A nanobody against a RelE/ParE family toxin

An arginine projected from a helix of the target, between a patch of phenylalanines and the exposed edge of a β-strand. The target was a type II toxin-antitoxin system RelE/ParE family toxin from Geminocystis, possibly a single domain of it, and the binder was a nanobody. Every structure and outcome described here was computed, and none was measured in a laboratory.

Target sequence: MSLLIRVSTKASQDLEDLFNYLARENESIAFKFFDSSRETIALLAKMPNLGKSCQIANPKLKGLRQYRFKGFNKFLVFYFVSDNLLIIVRVLQGNRDIETILNKE

Starting nanobody: QVQLQESGGGLVQAGGSLRLSCAASGSTNSIVEAGWYRQAPGKQRELVAHSMRSGRTYYADSVKGRFTISRDNAKNTVYLQMNSLKPEDTAVYYCNAQVRDTDNEYEDYWGQGTQVTVSS

In silico complex, binder last:
Amino acid sequence: MSLLIRVSTKASQDLEDLFNYLARENESIAFKFFDSSRETIALLAKMPNLGKSCQIANPKLKGLRQYRFKGFNKFLVFYFVSDNLLIIVRVLQGNRDIETILNKE
Amino acid sequence: QVQLQESGGGLVQAGGSLRLSCAASGSTNSIVEAGWYRQAPGKQRELVAHSMRSGRTYYADSVKGRFTISRDNAKNTVYLQMNSLKPEDTAVYYCNAQVRDTDNEYEDYWGQGTQVTVSS
């Protein structure tokens, strides 16, 4: 059974910002990134334990997991499961200060 | 809970046109972002058109200039206008849409698909 997918406004904005960043150089690559993002999120809705557990101090994010996009291994989706929901919290490049960014959630 | 319902598929001759619709029902919540995907037999599902929250649209190289995605917010419906159809466009077409749940969250849904068959 697939979890219901909830996408935070910040994660939606992250995806759009990353798309636009990639599209400045190559729209086809940006389009493939969006394709990969939807495929990956749909996969996680079916198999939420695929992601690696995150150690984050913010108590709102207990149980947070991370997963790399298929074909775009520089980008991570951050999510958790609550009841029957897959909640997409952020989508970030792995070279950023992830802990600082997520603690502001 | 929202359900996405695709319609408008069917059999068409090469060079013809079809318009697919994807209507959201079960809530007054608006579609804010949407895309059309297709899956041909034996192939992986692929994104063919996407409408961003900003209203900007993007297309796969294989359909650029032939397909147009649009939204009608009053009807809570997403469209895919498909012109100059080729046999290679034969596939099941699926819509994916994000619907506003709150100011801070969106729900992501998939439709069940509609068959498009393009004959030579």

Residues are numbered sequentially along each chain, without an antibody numbering scheme. In the starting model, that arginine, R38, met the binder's E33, Y37, N96 and W110. The binder's CDR3 loop ran along the target strand from I5 to T9, while CDR2 and the nearby framework covered the target's F19, F31 and F34. Each variant was made from the current lead, the best design up to that point, and compared with it.

1. Y106S replaced a CDR3 tyrosine that lay against the target's T9 and S12 and paired its backbone with V7. The prediction flagged it as probably tighter than the starting design, and it became the current lead. Serine kept the pairing and added a hydrogen bond to the V7 backbone, while the binder's S54 and Y58 gained hydrogen bonds to the target's E16 and N20. Removing the ring may have let CDR2 settle against the helix.

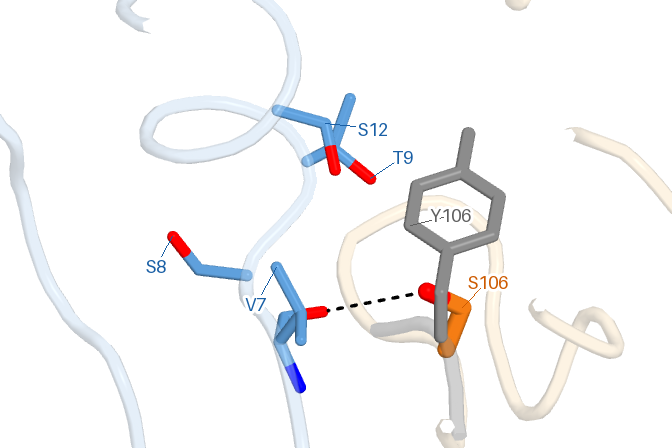
Y106S beside V7, S8, T9 and S12, with the old side chain in gray, the new one in orange and target residues in blue. Only one of the repeated predictions is pictured each time, with dashes for its possible hydrogen bonds; the text goes by what most predictions agree on, which may be fewer bonds.

2. R56T shortened a CDR2 arginine that only grazed the target's E16 and N20. The predicted outcome was no change in engagement, and the current lead stood. Threonine still brushed E16, and the position seemed too peripheral for its charge to matter.

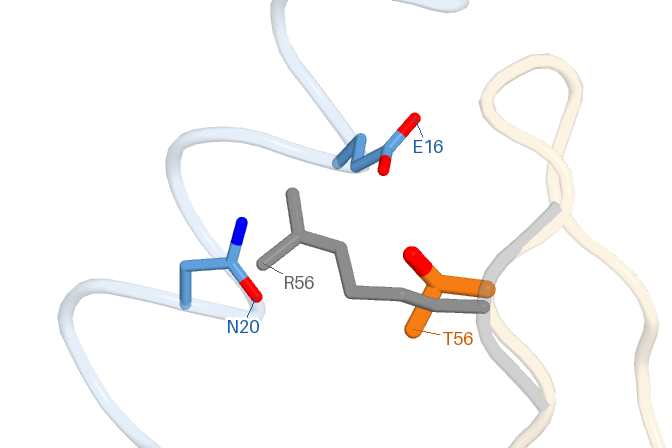
R56T with the target's E16 and N20.

3. D101F, D103N and E107W together removed acidic groups from CDR3, where D101 and E107 had formed salt bridges with the target's R6 and D103 had a backbone hydrogen bond to T9. According to the prediction, the variant held the target no better or worse, and it was set aside. F101 and N103 found no stable partner, but W107 spread over the target's L4, I5, R6 and L85. That burial may have offset the lost polar contacts.

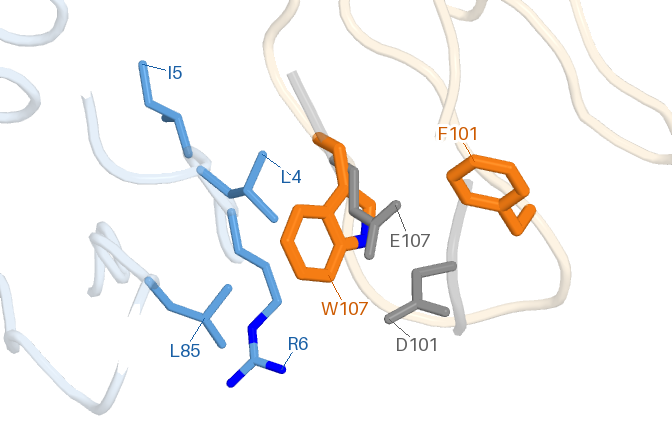
E107W and D101F with the target's L4, I5, R6 and L85.

4. R53P, S106L and D108F were combined. In CDR2, R53 had hydrogen-bonded to the target's S12; in CDR3, S106 had bonded to V7, and D108 had paired with the I5 backbone and formed a salt bridge with R38. The variant was flagged as probably indistinguishable from the current lead and was not kept. P53 rested on E16, L106 on V7, and F108 among I5, V7, R38 and I41. Hydrogen bonds to S12, E16 and N20 disappeared, perhaps cancelling the added nonpolar contact.

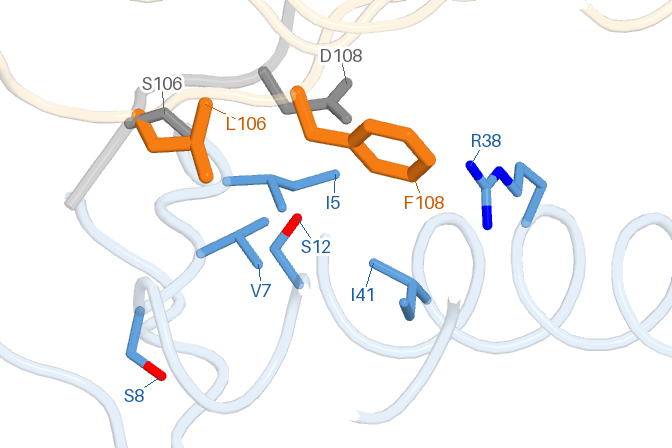
D108F and S106L with the target's I5, V7, S8, S12, R38 and I41.

5. D108V alone exchanged the aspartate that touched the target's I5 and bridged to R38. Computed engagement was unchanged, so aspartate stayed. Valine preserved the backbone pairing and contact with I5 but reached nothing new. The salt bridge appeared dispensable.

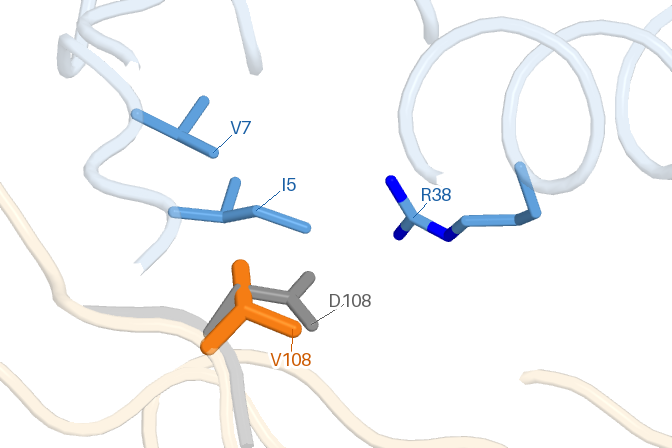
D108V with the target's I5, V7 and R38.

6. S54N enlarged the CDR2 serine that hydrogen-bonded to the target's E16. The binder was predicted to hold about as well as before, and the mutation was dropped. Asparagine made no lasting contact, and the binder's S106 lost its extra bond to V7, which suggested that neither hydrogen bond contributed much.

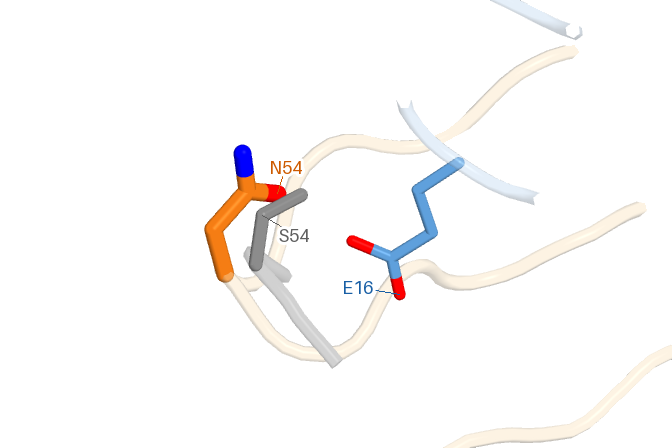
S54N with the target's E16.

7. M52F altered the CDR2 methionine lying against the target's E16, F19 and F34. The prediction marked it as probably tighter, and it became the current lead. Phenylalanine touched the same residues, so new partners could not explain the gain. A flat, rigid ring plausibly fitted this aromatic patch better than a flexible chain did.

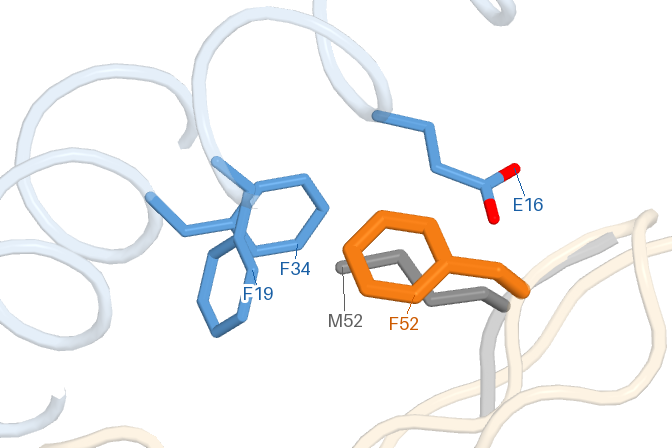
M52F with the target's E16, F19 and F34.

8. N104D placed a charge on a CDR3 residue held to the target's T9 by backbone hydrogen bonds. The modelled outcome was no change, and asparagine was retained. Aspartate, almost identical in shape, made the same bonds, so geometry probably counted for more than charge here.

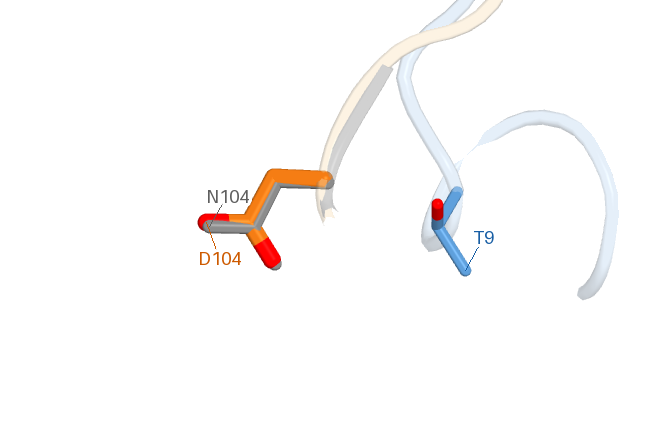
N104D with the target's T9.

9. D101E, E105Y and E107D changed the CDR3 acids that each formed a salt bridge with the target's R6. According to the prediction, the binder held the target better, and this variant became the current lead. E101 and D107 maintained their bridges, Y105 lay across the target's R6, S8 and I87, and the binder's Y109 gained contact with L4. Trading a possibly redundant charge for a broad ring may have helped, although no mutation was isolated.

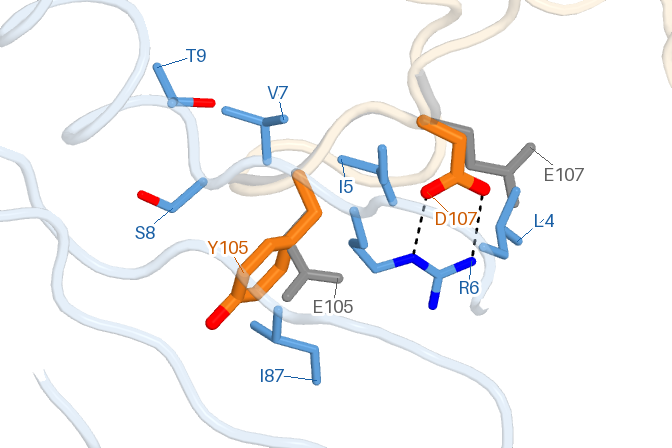
E105Y and E107D with the target's L4, I5, R6, V7, S8, T9 and I87.

10. E101L removed the charge from a glutamate that both leaned on the target's R6 and bridged to it. The variant was flagged as probably indistinguishable from the current lead, which kept E101. Leucine still lay along the arginine, and the binder's D107 presumably supplied enough countercharge.

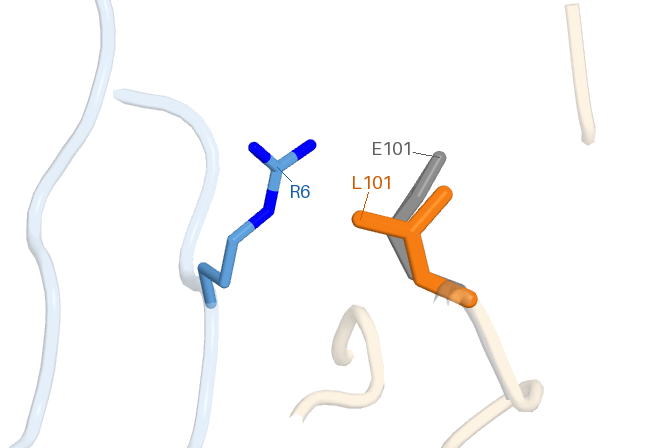
E101L with the target's R6.

11. F52K, D107L and D108W replaced the ring against the target's E16, F19 and F34, an acid bridging to R6, and the acid beside I5 and R38. The predicted outcome was a loss of engagement, and the variant was discarded. K52 formed a salt bridge with E16 but left F34, and the binder's R53 and S54 lost their bonds to the helix. L107 touched L4 and R6, while W108 reached I5, V7, L15, R38 and I41. A charge in the aromatic patch was a likely cost, though tryptophan's bulk or the lost salt bridges could also have contributed.

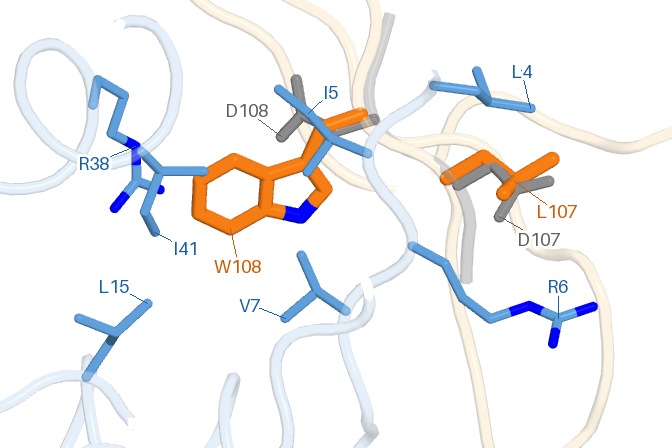
D108W and D107L with the target's L4, I5, R6, V7, L15, R38 and I41.

12. N104P, Y105M and S106L rewrote the stretch of CDR3 that bonded to the target's T9, covered R6, S8 and I87, and paired with V7. The binder was predicted to be worse at holding the target, and the current lead stood. P104 retained only part of the bonding to T9, M105 touched V7 but no longer I87, and L106 met T9. The binder's R53 also let go of S12. Proline's constrained backbone or the missing ring might have been responsible.

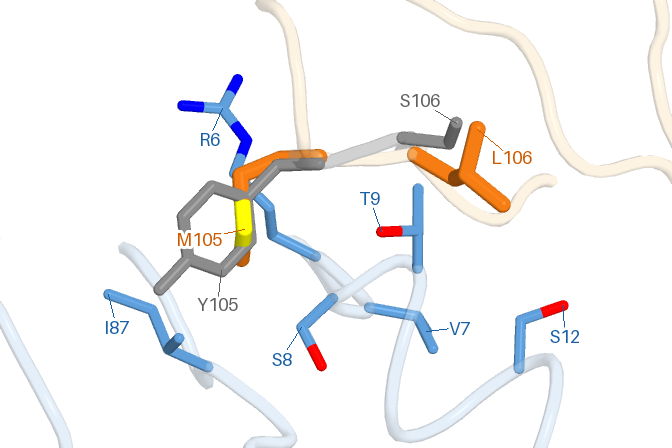
Y105M and S106L with the target's R6, V7, S8, T9, S12 and I87.

13. N29L, R53P and S106L changed a CDR1 residue with no regular contact, the arginine bonded to the target's S12, and the serine paired with V7. The prediction marked the variant as probably equivalent to the current lead, and it was not adopted. L29 remained unengaged, P53 skimmed S12 and E16, and L106 kept the pairing while touching T9. Since leucine was tolerated here, N104P or Y105M seemed the likelier source of the preceding loss.

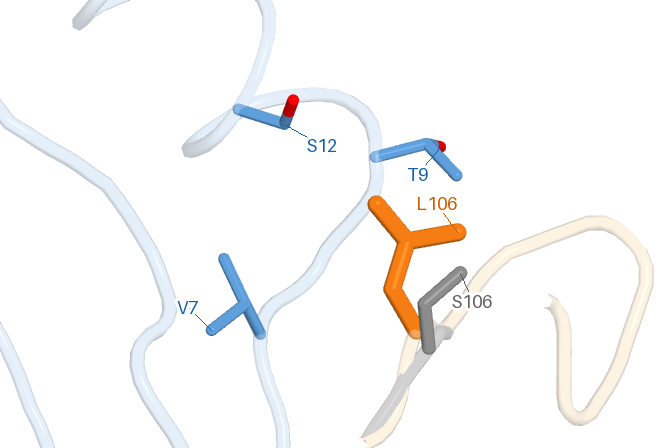
S106L with the target's V7, T9 and S12.

14. N96T altered an asparagine at the base of CDR3 that hydrogen-bonded to the target's R38. Predicted engagement did not change, and N96 stayed. Threonine rested against the arginine instead, apparently an even exchange.

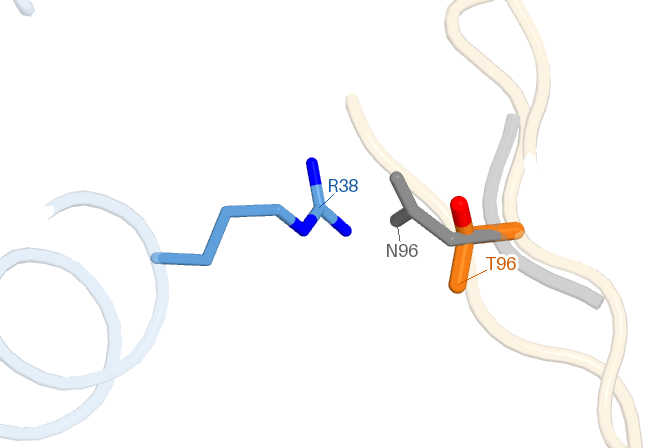
N96T with the target's R38.

15. D103T neutralized a CDR3 residue with a backbone hydrogen bond to the target's T9. By the prediction, the binder held no better or worse, and the mutation was left out. The bond persisted, so it evidently did not require an acidic side chain.

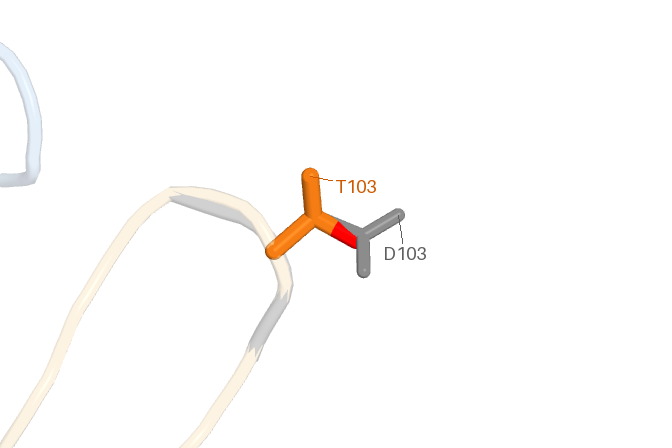
D103T, with no target residue close enough to be drawn.

16. R56K revisited the CDR2 arginine at the fringe of the target's E16 and N20. It was flagged as probably indistinguishable in predicted binding and was not carried forward. Lysine made the same glancing contacts, again suggesting a position of little influence.

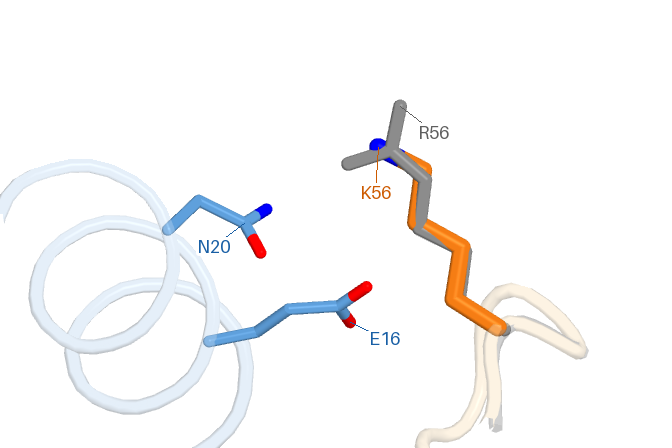
R56K with the target's E16 and N20.

17. D108M replaced the aspartate that paired with the target's I5 and bridged to R38. The computed outcome was an improvement, and the variant became the current lead. Methionine kept the pairing and nestled among I5, V7 and R38, and the binder's W110 regained contact with R38. Its flexible chain probably filled space that valine could not reach. Phenylalanine and tryptophan had also reached it, but accompanying mutations obscured their effects.

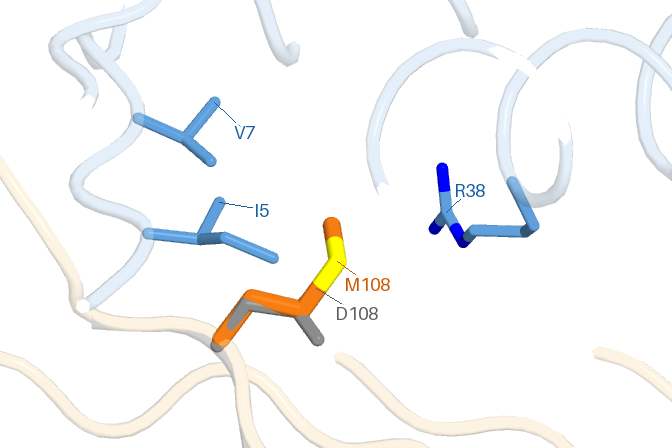
D108M with the target's I5, V7 and R38.

The best design overall carried M52F, D101E, E105Y, Y106S, E107D and D108M. Its predicted binding was far better than that of the starting nanobody, and its interface was modelled with confidence.

Final nanobody: QVQLQESGGGLVQAGGSLRLSCAASGSTNSIVEAGWYRQAPGKQRELVAHSFRSGRTYYADSVKGRFTISRDNAKNTVYLQMNSLKPEDTAVYYCNAQVRETDNYSDMYWGQGTQVTVSS

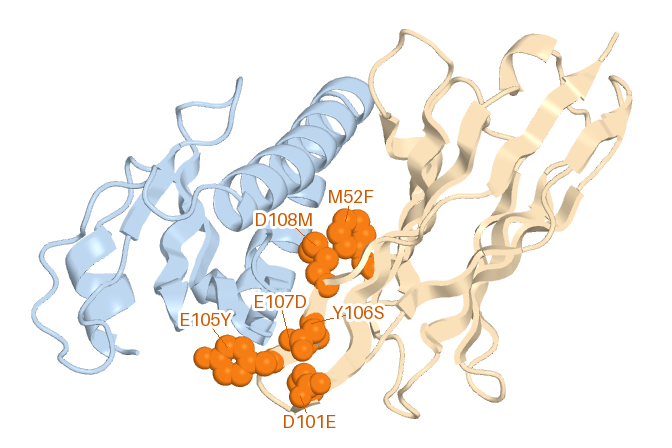
The final complex, with the target in pale blue, the binder in pale orange and side chains that differ from the start as orange spheres.

Along the target's strand, the predictions favored a CDR3 whose backbone at 104, 106 and 108 paired with T9, V7 and I5. Serine did better than tyrosine at 106, and methionine did better than aspartate at 108, between I5, V7 and R38. Around the target's R6, the favored combination was tyrosine at 105, reaching I87, with acids at 101 and 107, although the charge at 101 was expendable.

On the helices, the predictions favored phenylalanine at binder position 52 against the target's F19 and F34, with L47, H50, Y58 and A60 completing the cover of the aromatic patch. Binder positions 54, 56, 96 and 103 were indifferent to the substitutions tried. The changes to avoid, each seen only in combination, were lysine at 52 together with leucine at 107 and tryptophan at 108, and proline at 104 together with loss of the ring at 105. Overall, the predictions favored preserving the strand pairing and fitting nonpolar side chains closely around it and the phenylalanine patch, more than maximizing salt bridges.